A methionine lay near the middle of the binding site, among leucines and other small hydrophobic residues, with glutamates and a lysine around the rim. It belonged to the target, 4a-hydroxytetrahydrobiopterin dehydratase from Pichia sorbitophila. Nothing was measured in the laboratory: all structures and all effects on binding were computed.

Target sequence: MSMNSNKAVREVLGKGAINELLLKLNYNRKNPTWKLVAYENTNKSGCCLESSLKFRNFSRTWDFLNSVAGVAHKAHHHPTIVTTYNQVSITTTTHDADNQVTMLDILLAEAINHEFDLLKEKQT

Starting minibinder, 91 residues: GKSSSERIIFIFALMLYLLAKYIYSPSKPSPEKILKELKDILEDVSPETRKEALDLLYEFFAKSDTKEAKKAKKIIKRLMKEMEKRRRRRR

Co-folded model of the target and the binder:
Amino acid sequence: MSMNSNKAVREVLGKGAINELLLKLNYNRKNPTWKLVAYENTNKSGCCLESSLKFRNFSRTWDFLNSVAGVAHKAHHHPTIVTTYNQVSITTTTHDADNQVTMLDILLAEAINHEFDLLKEKQT
Amino acid sequence: GKSSSERIIFIFALMLYLLAKYIYSPSKPSPEKILKELKDILEDVSPETRKEALDLLYEFFAKSDTKEAKKAKKIIKRLMKEMEKRRRRRR
Repeated sequence: MSMNSNKAVREVLGKGAINELLLKLNYNRKNPTWKLVAYENTNKSGCCLESSLKFRNFSRTWDFLNSVAGVAHKAHHHPTIVTTYNQVSITTTTHDADNQVTMLDILLAEAINHEFDLLKEKQT
Repeated sequence: GKSSSERIIFIFALMLYLLAKYIYSPSKPSPEKILKELKDILEDVSPETRKEALDLLYEFFAKSDTKEAKKAKKIIKRLMKEMEKRRRRRR
């Protein structure tokens, strides 16, 4: 899927649309859950989707992070990941869309949820 | 107008989210389930917004030849046909 072949997926989503998509993304979930967060960088204010997770140990954390890396690579859309031991913060925004949230971010979050569920199923 | 364009993008986004979830699901759910969900989204949508959003949804998959994209395009085409017949039936 090429960025140049579909402008609509890269359109900035309005706050109302993001809220509706977050309801679906988070439906019936304890983890991961995502929220819309405003942030500011050196040039402009922006928005991102953010999720914070805690795992039982380092090994489980990196099983997840490795699967997230695979998802991001396939999507050609990459999150910011901050991790310490068993804690992970994942944020995603679309830089070419003025650091705002687009469908690329929503789809990445859903793919990450899917990988989390697959790993959780394996552990039980 | 502007709010019209925002509405089109919103409907497109909802449908794309649900369709992507369906297409990449390992459980292989029936097409009837996703078609029902997509029809529910479009139920309260004007015919003009419906057409525009469906065209964007189809276009998202149009250049891809993966098995998943072909499956998505089939579902979208079926949805387009069913929404055309549904418009006629409401009269």

The binder's first helix made most of the interface. Its Ala13 and Leu16 met that methionine, the target's Met103, while its Ile9, Phe10, Phe12, Leu14, Tyr17 and Lys21 covered the surrounding surface. Leu56 and Phe60, on the binder's third helix, lay near the target's N-terminus. Each mutant was compared with the template, meaning the best design up to that point.

## Mutant 1: Leu16Phe

Predicted affinity after Leu16Phe stood far below that of the template. The binder's Leu16 had rested against the target's Met103, and with phenylalanine there the binder could not be placed reliably. A rigid ring may have been too bulky for this spot, although no new contacts were available to confirm that.

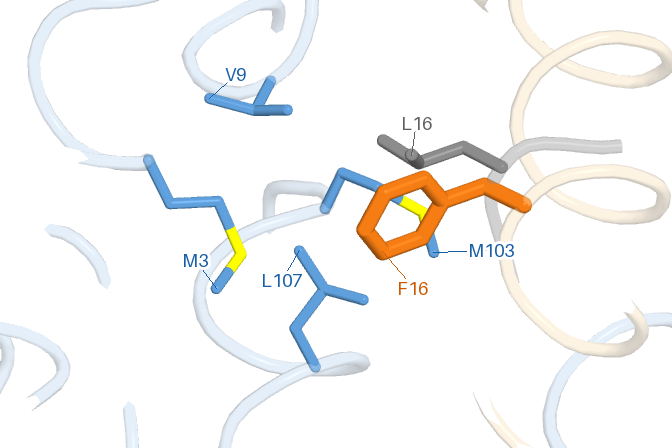
Leu16Phe near the target's Met103 and Leu107, with the old side chain in gray, the new one in orange and target residues in blue. Throughout, dashed lines are the polar contacts of just the one model drawn; some don't hold up in repeat predictions, and the text doesn't count them.

## Mutant 2: Tyr17Leu

The Tyr17Leu mutant was predicted to bind better than the template. The tyrosine had spanned the target's Leu21, Lys24, Leu25, Ile106 and Glu110, hydrogen-bonding to the last. Leucine gave up that bond and touched only Leu21, Ile106 and Glu110, but its neighbors gained: the binder's Ala13 reached the target's Leu21, its Leu18 reached Lys24, and its Lys21 formed a salt bridge with Glu110. The smaller side chain probably let the helix settle more snugly. This mutant became the template.

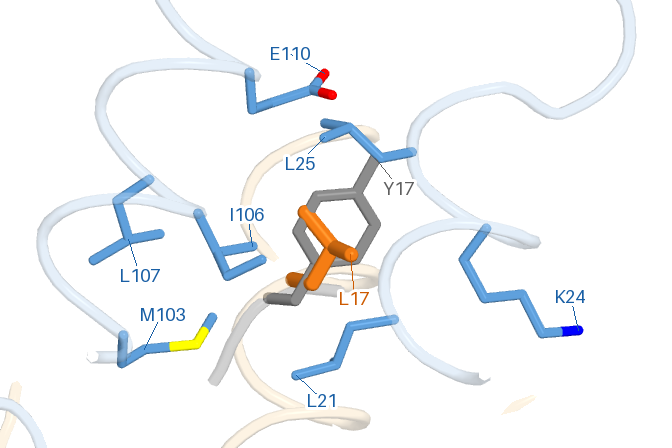
Tyr17Leu among the target's Leu21, Lys24, Leu25, Ile106 and Glu110.

## Mutant 3: Phe12Tyr

Phe12Tyr greatly weakened modelled binding. The phenylalanine on the binder's first helix had lain against the target's Ala8 and Val9, whereas the mutant had no dependable bound position. Tyrosine adds only a hydroxyl, which suggests that this nonpolar patch offered either no room or no hydrogen-bonding partner for it.

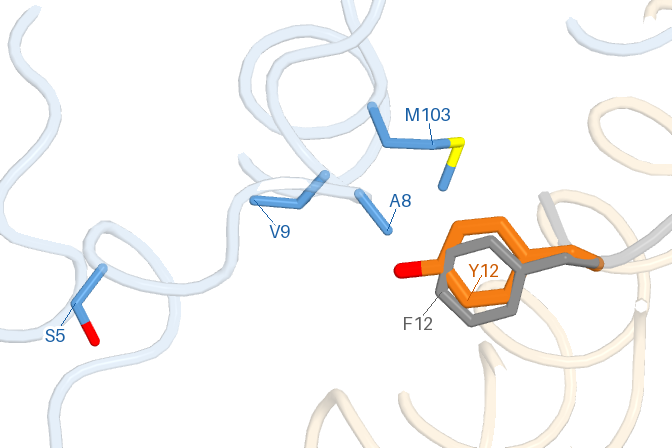
Phe12Tyr beside the target's Ala8 and Val9.

## Mutant 4: Leu17Val

With Leu17Val, expected affinity fell well short of the template's. The binder's leucine had contacted the target's Leu21, Ile106 and Glu110; with valine, the arrangement of the complex became uncertain. Valine is shorter, branches next to the backbone and favors helices less, so it may have lacked the reach or the shape. Shrinking this residue evidently helped only up to a point.

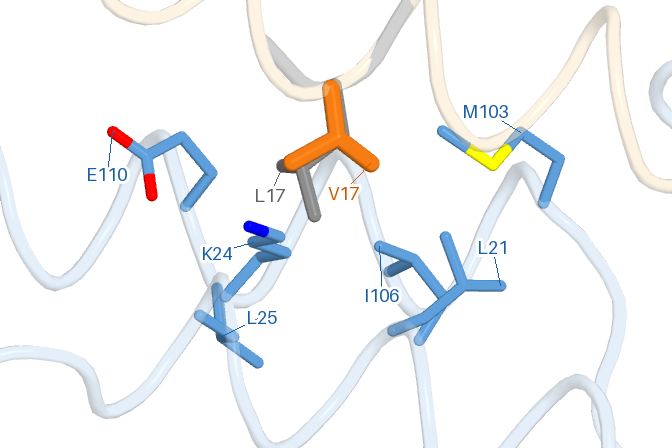
Leu17Val, laid onto the earlier design's pose, near the target's Leu21, Ile106 and Glu110.

## Mutant 5: Phe10Pro

Phe10Pro gave a much poorer predicted binder than the template. The ring had covered the target's Ala17 and Glu20, and proline retained only Ala17. On the binder's third helix, Leu56 left the target's Asn4, and Phe60 traded Ser5 for Met3. Proline offers less surface and lacks the amide hydrogen that helical bonding needs, so it probably disturbed the main binding helix too.

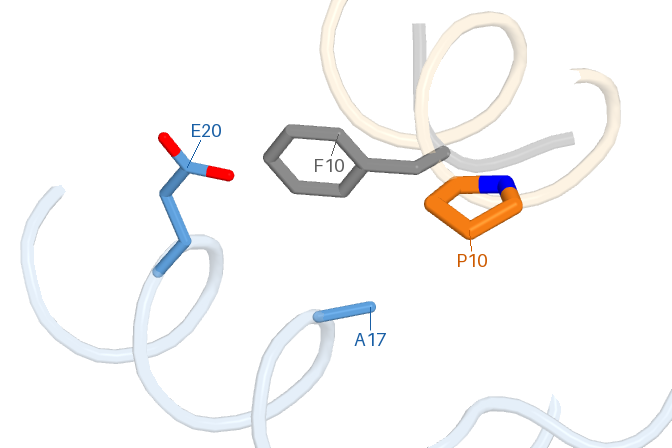
Phe10Pro opposite the target's Ala17 and Glu20.

## Mutant 6: Leu56Met

Leu56Met, on the binder's third helix, weakened predicted binding. Leucine had sat against the target's Asn4 and Ala8, but methionine merely grazed Ala8. The binder's Ile9 also lost Ala8, and its Phe60 moved from Ser5 to Asn6. Both side chains are hydrophobic, so the difference probably lay in shape, with branched leucine filling this corner better than a flexible, unbranched chain.

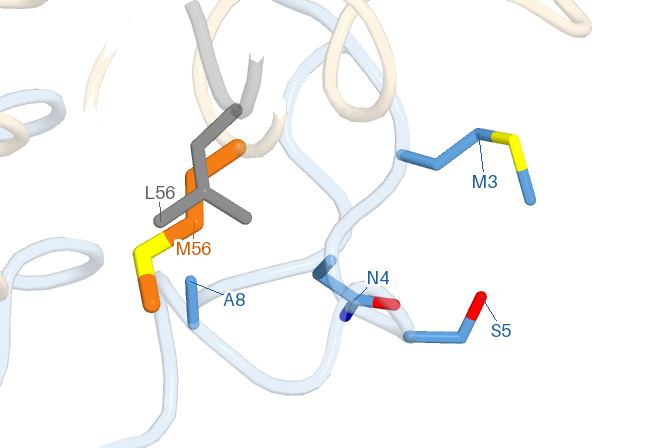
Leu56Met near the target's Asn4 and Ala8.

## Mutant 7: Ala20Gly

Computed affinity after Ala20Gly lay far below the template's. The binder's alanine had only brushed the target's Leu107, and glycine made no lasting contact. The binder's Leu56 and Phe60 also lost the target's Asn4 and Ser5, respectively. These small changes hardly explained so large a drop. Glycine's flexibility may have destabilized the first helix, a cost that contacts alone would not show.

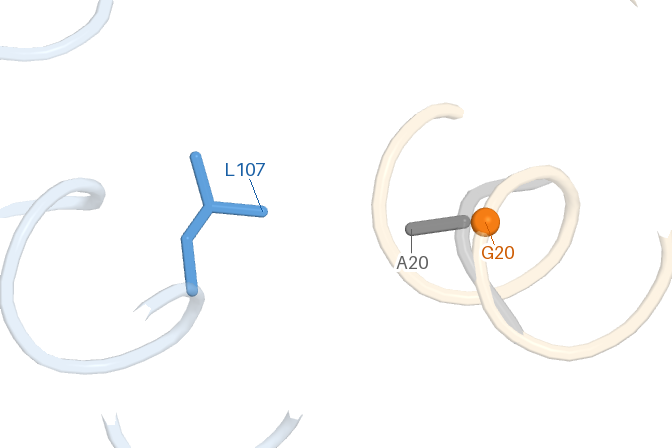
Ala20Gly facing the target's Leu107.

## Mutant 8: Leu17Phe

The Leu17Phe mutant was expected to bind far worse than the template. Phenylalanine kept leucine's partners and added the target's Lys24 and Leu25, as the original tyrosine had. However, the binder's Ile9 lost the target's Ala8, its Ala13 lost Leu21, and its Leu18 lost Lys24, though its Phe60 picked up Met3. As with tyrosine, a ring here seemed to gain its own contacts at its neighbors' expense.

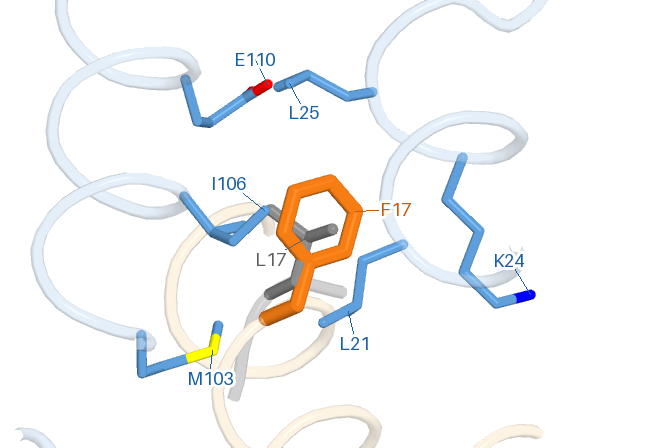
Leu17Phe among the target's Leu21, Lys24, Leu25, Ile106 and Glu110.

## Mutant 9: Ala13Trp

Ala13Trp reduced modelled binding. The binder's alanine had nestled against the target's Leu21 and Met103. Tryptophan touched both and reached the target's Leu13 as well, but the binder adopted a different pose. The likely reading was that the large indole could not fit at the center of the interface without displacing the helix.

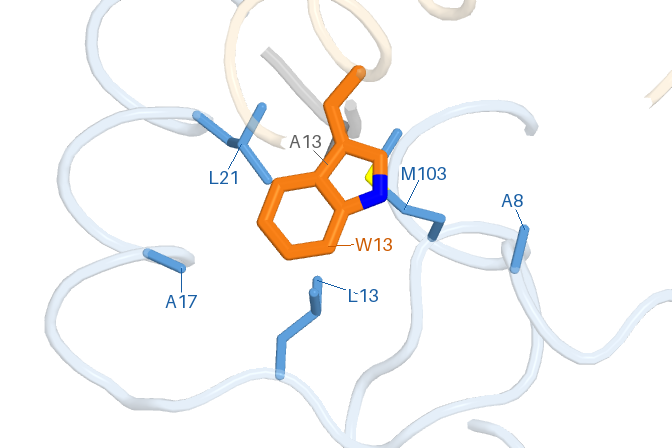
Ala13Trp near the target's Leu13, Leu21 and Met103.

## Mutant 10: Leu56Gln

Leu56Gln left predicted affinity far beneath that of the template. Like methionine, glutamine lost the target's Asn4 and kept only a glancing contact with Ala8, while the binder's Phe60 exchanged Ser5 for Met3. Both replacements lacked leucine's compact branched shape, and the polar amide, less suited to an alanine's methyl group, may explain why this one cost more.

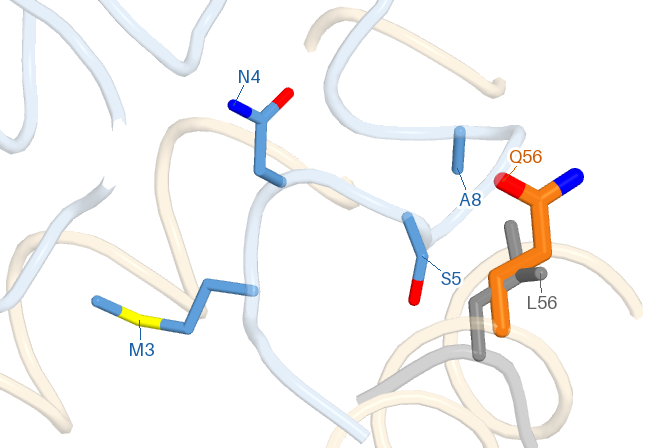
Leu56Gln beside the target's Asn4 and Ala8.

## Mutant 11: Phe10Trp

Phe10Trp made a far weaker binder than the template, by prediction. Tryptophan preserved the contacts with the target's Ala17 and Glu20 and added its Leu21, while the binder's Leu56 and Phe60 lost Asn4 and Ser5. Those distant losses had accompanied other substitutions too and did not clearly explain the outcome. Given the proline result, position 10 may have needed a helix-compatible residue close to phenylalanine in size.

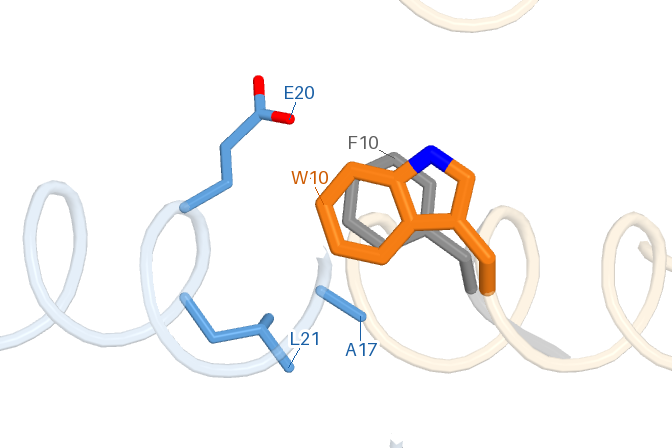
Phe10Trp against the target's Ala17, Glu20 and Leu21.

## Mutant 12: Phe12Lys

Phe12Lys sharply weakened computed binding. Lysine abandoned the target's Ala8 and Val9 for a salt bridge with Glu11, and the pose shifted. The binder's Phe10 gained the target's Leu21 and its Leu56 gained Met103, but its Ile9, Leu16 and Leu18 lost Ala8, Met103 and Lys24, respectively. Together with the tyrosine result, this suggested that position 12 needed a wholly nonpolar side chain, for which a charge pair was no replacement.

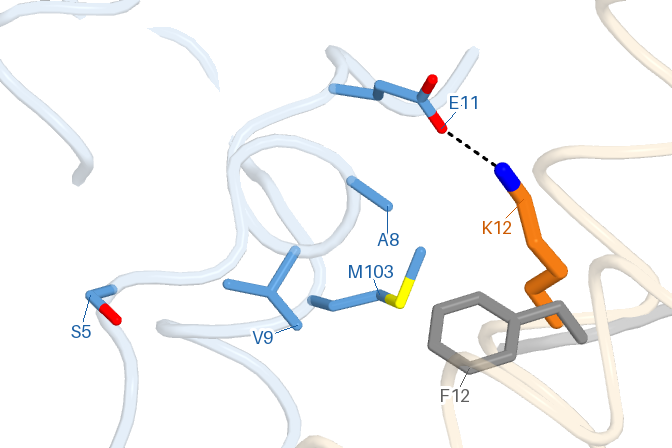
Phe12Lys near the target's Ala8, Val9 and Glu11.

## Mutant 13: Ala13Gly

After Ala13Gly, expected affinity was lower than the template's. Without the methyl group, the binder's residue 13 scarcely reached the target's Leu21 and Met103. Its Leu18, Leu56 and Phe60 also lost Lys24, Asn4 and Ser5, respectively. Glycine probably left a gap and loosened the helix. Since tryptophan had also fared worse, the space appeared to suit a small side chain.

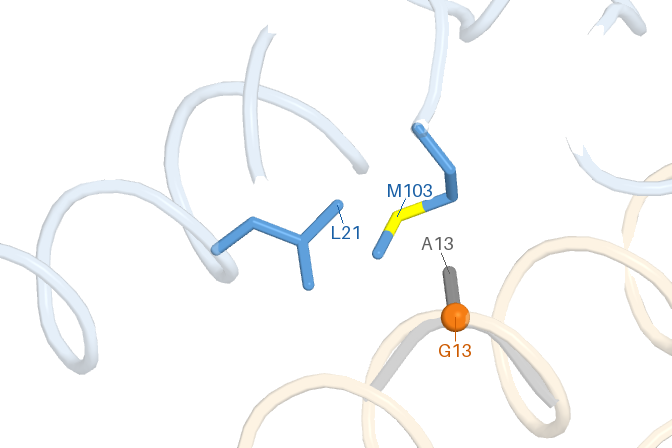
Ala13Gly facing the target's Leu21 and Met103.

## Mutant 14: Ile9Lys

The Ile9Lys mutant was modelled as a poorer binder than the template. Isoleucine, early in the binder's first helix, had touched the target's Met3, Ala8 and Glu11. Lysine kept only Glu11, forming a salt bridge with it, and the binder's Leu18 and Leu56 lost Lys24 and Asn4. Here too, pairing with Glu11 apparently failed to repay the lost nonpolar contact.

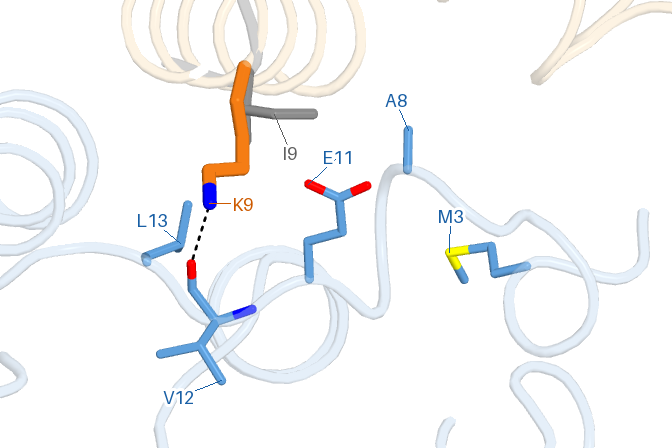
Ile9Lys beside the target's Met3, Ala8 and Glu11.

## Mutant 15: Lys21Asp

Lys21Asp strongly reduced predicted binding. The binder's lysine had lain along the target's Glu110 and formed a salt bridge with it. With aspartate there was a backbone hydrogen bond to Glu110, but two negative charges now sat close together, and the binder's Leu56 and Phe60 lost Asn4 and Ser5. Exchanging attraction for repulsion was the most likely cause.

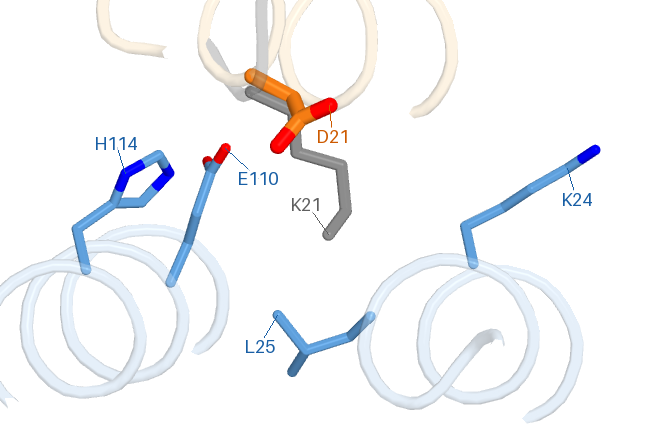
Lys21Asp near the target's Glu110 and His114.

## Mutant 16: Glu59Asp

Predicted affinity after Glu59Asp stood above that of the template. The glutamate, on the binder's third helix, had leaned on the target's Asn4 and Ser5. Aspartate let go of Asn4 but stayed against Ser5 and hydrogen-bonded to both its side chain and its backbone. The charge was unchanged, so the shorter chain probably positioned the carboxylate better at the start of the target's helix. This substitution was kept.

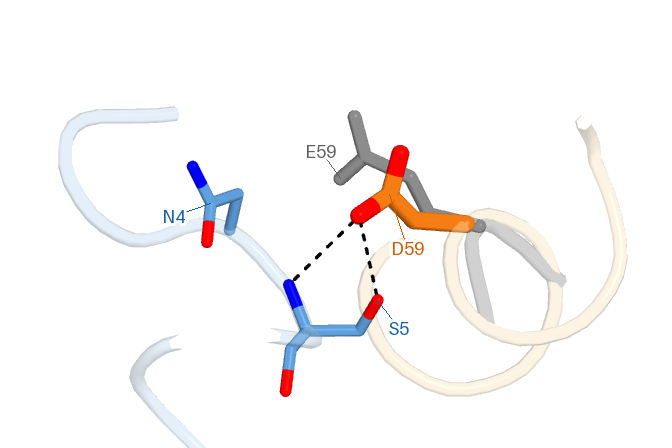
Glu59Asp beside the target's Asn4 and Ser5.

## What the target wants from a binder

The best design overall carried Tyr17Leu + Glu59Asp. Its interface was modelled with confidence, and it was predicted to bind far better than the starting design.

Final sequence: GKSSSERIIFIFALMLLLLAKYIYSPSKPSPEKILKELKDILEDVSPETRKEALDLLYDFFAKSDTKEAKKAKKIIKRLMKEMEKRRRRRR

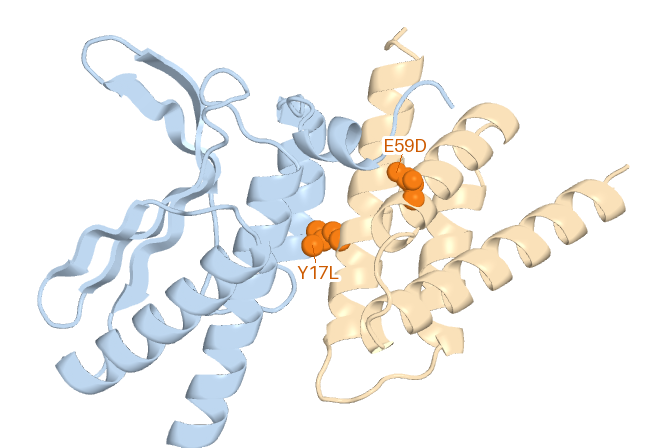
The whole final complex, with the target in pale blue, the binder in pale orange and the side chains that differ from the start as orange spheres.

The predictions favored a first helix with closely fitted nonpolar side chains. At the center, this meant alanine at binder position 13 against the target's Leu21 and Met103, leucine at 16 against Met103 and Leu107, and leucine at 17 against Leu21, Ile106 and Glu110. On the flanks, it meant isoleucine at 9 and phenylalanine at 12 around the target's Ala8, and phenylalanine at 10 over its Ala17 and Glu20. On the third helix, leucine was preferred at 56, beside the target's Asn4 and Ala8. The binder's Leu14, Leu18 and Phe60 also contributed contacts but were never varied.

The favored polar contacts lay at the edges: a lysine at binder position 21 paired with the target's Glu110, and an aspartate at 59 hydrogen-bonded to its Ser5.

The predictions argued against large rings at binder positions 13, 16 and 17, tryptophan at 10, valine at 17 and unbranched replacements at 56. They also disfavored glycine or proline where tried in the first helix, a polar group at 12, lysine at 9, and a negative charge facing the target's Glu110. Throughout, a side chain's extra contacts counted for less than how well it let the rest of the binder sit.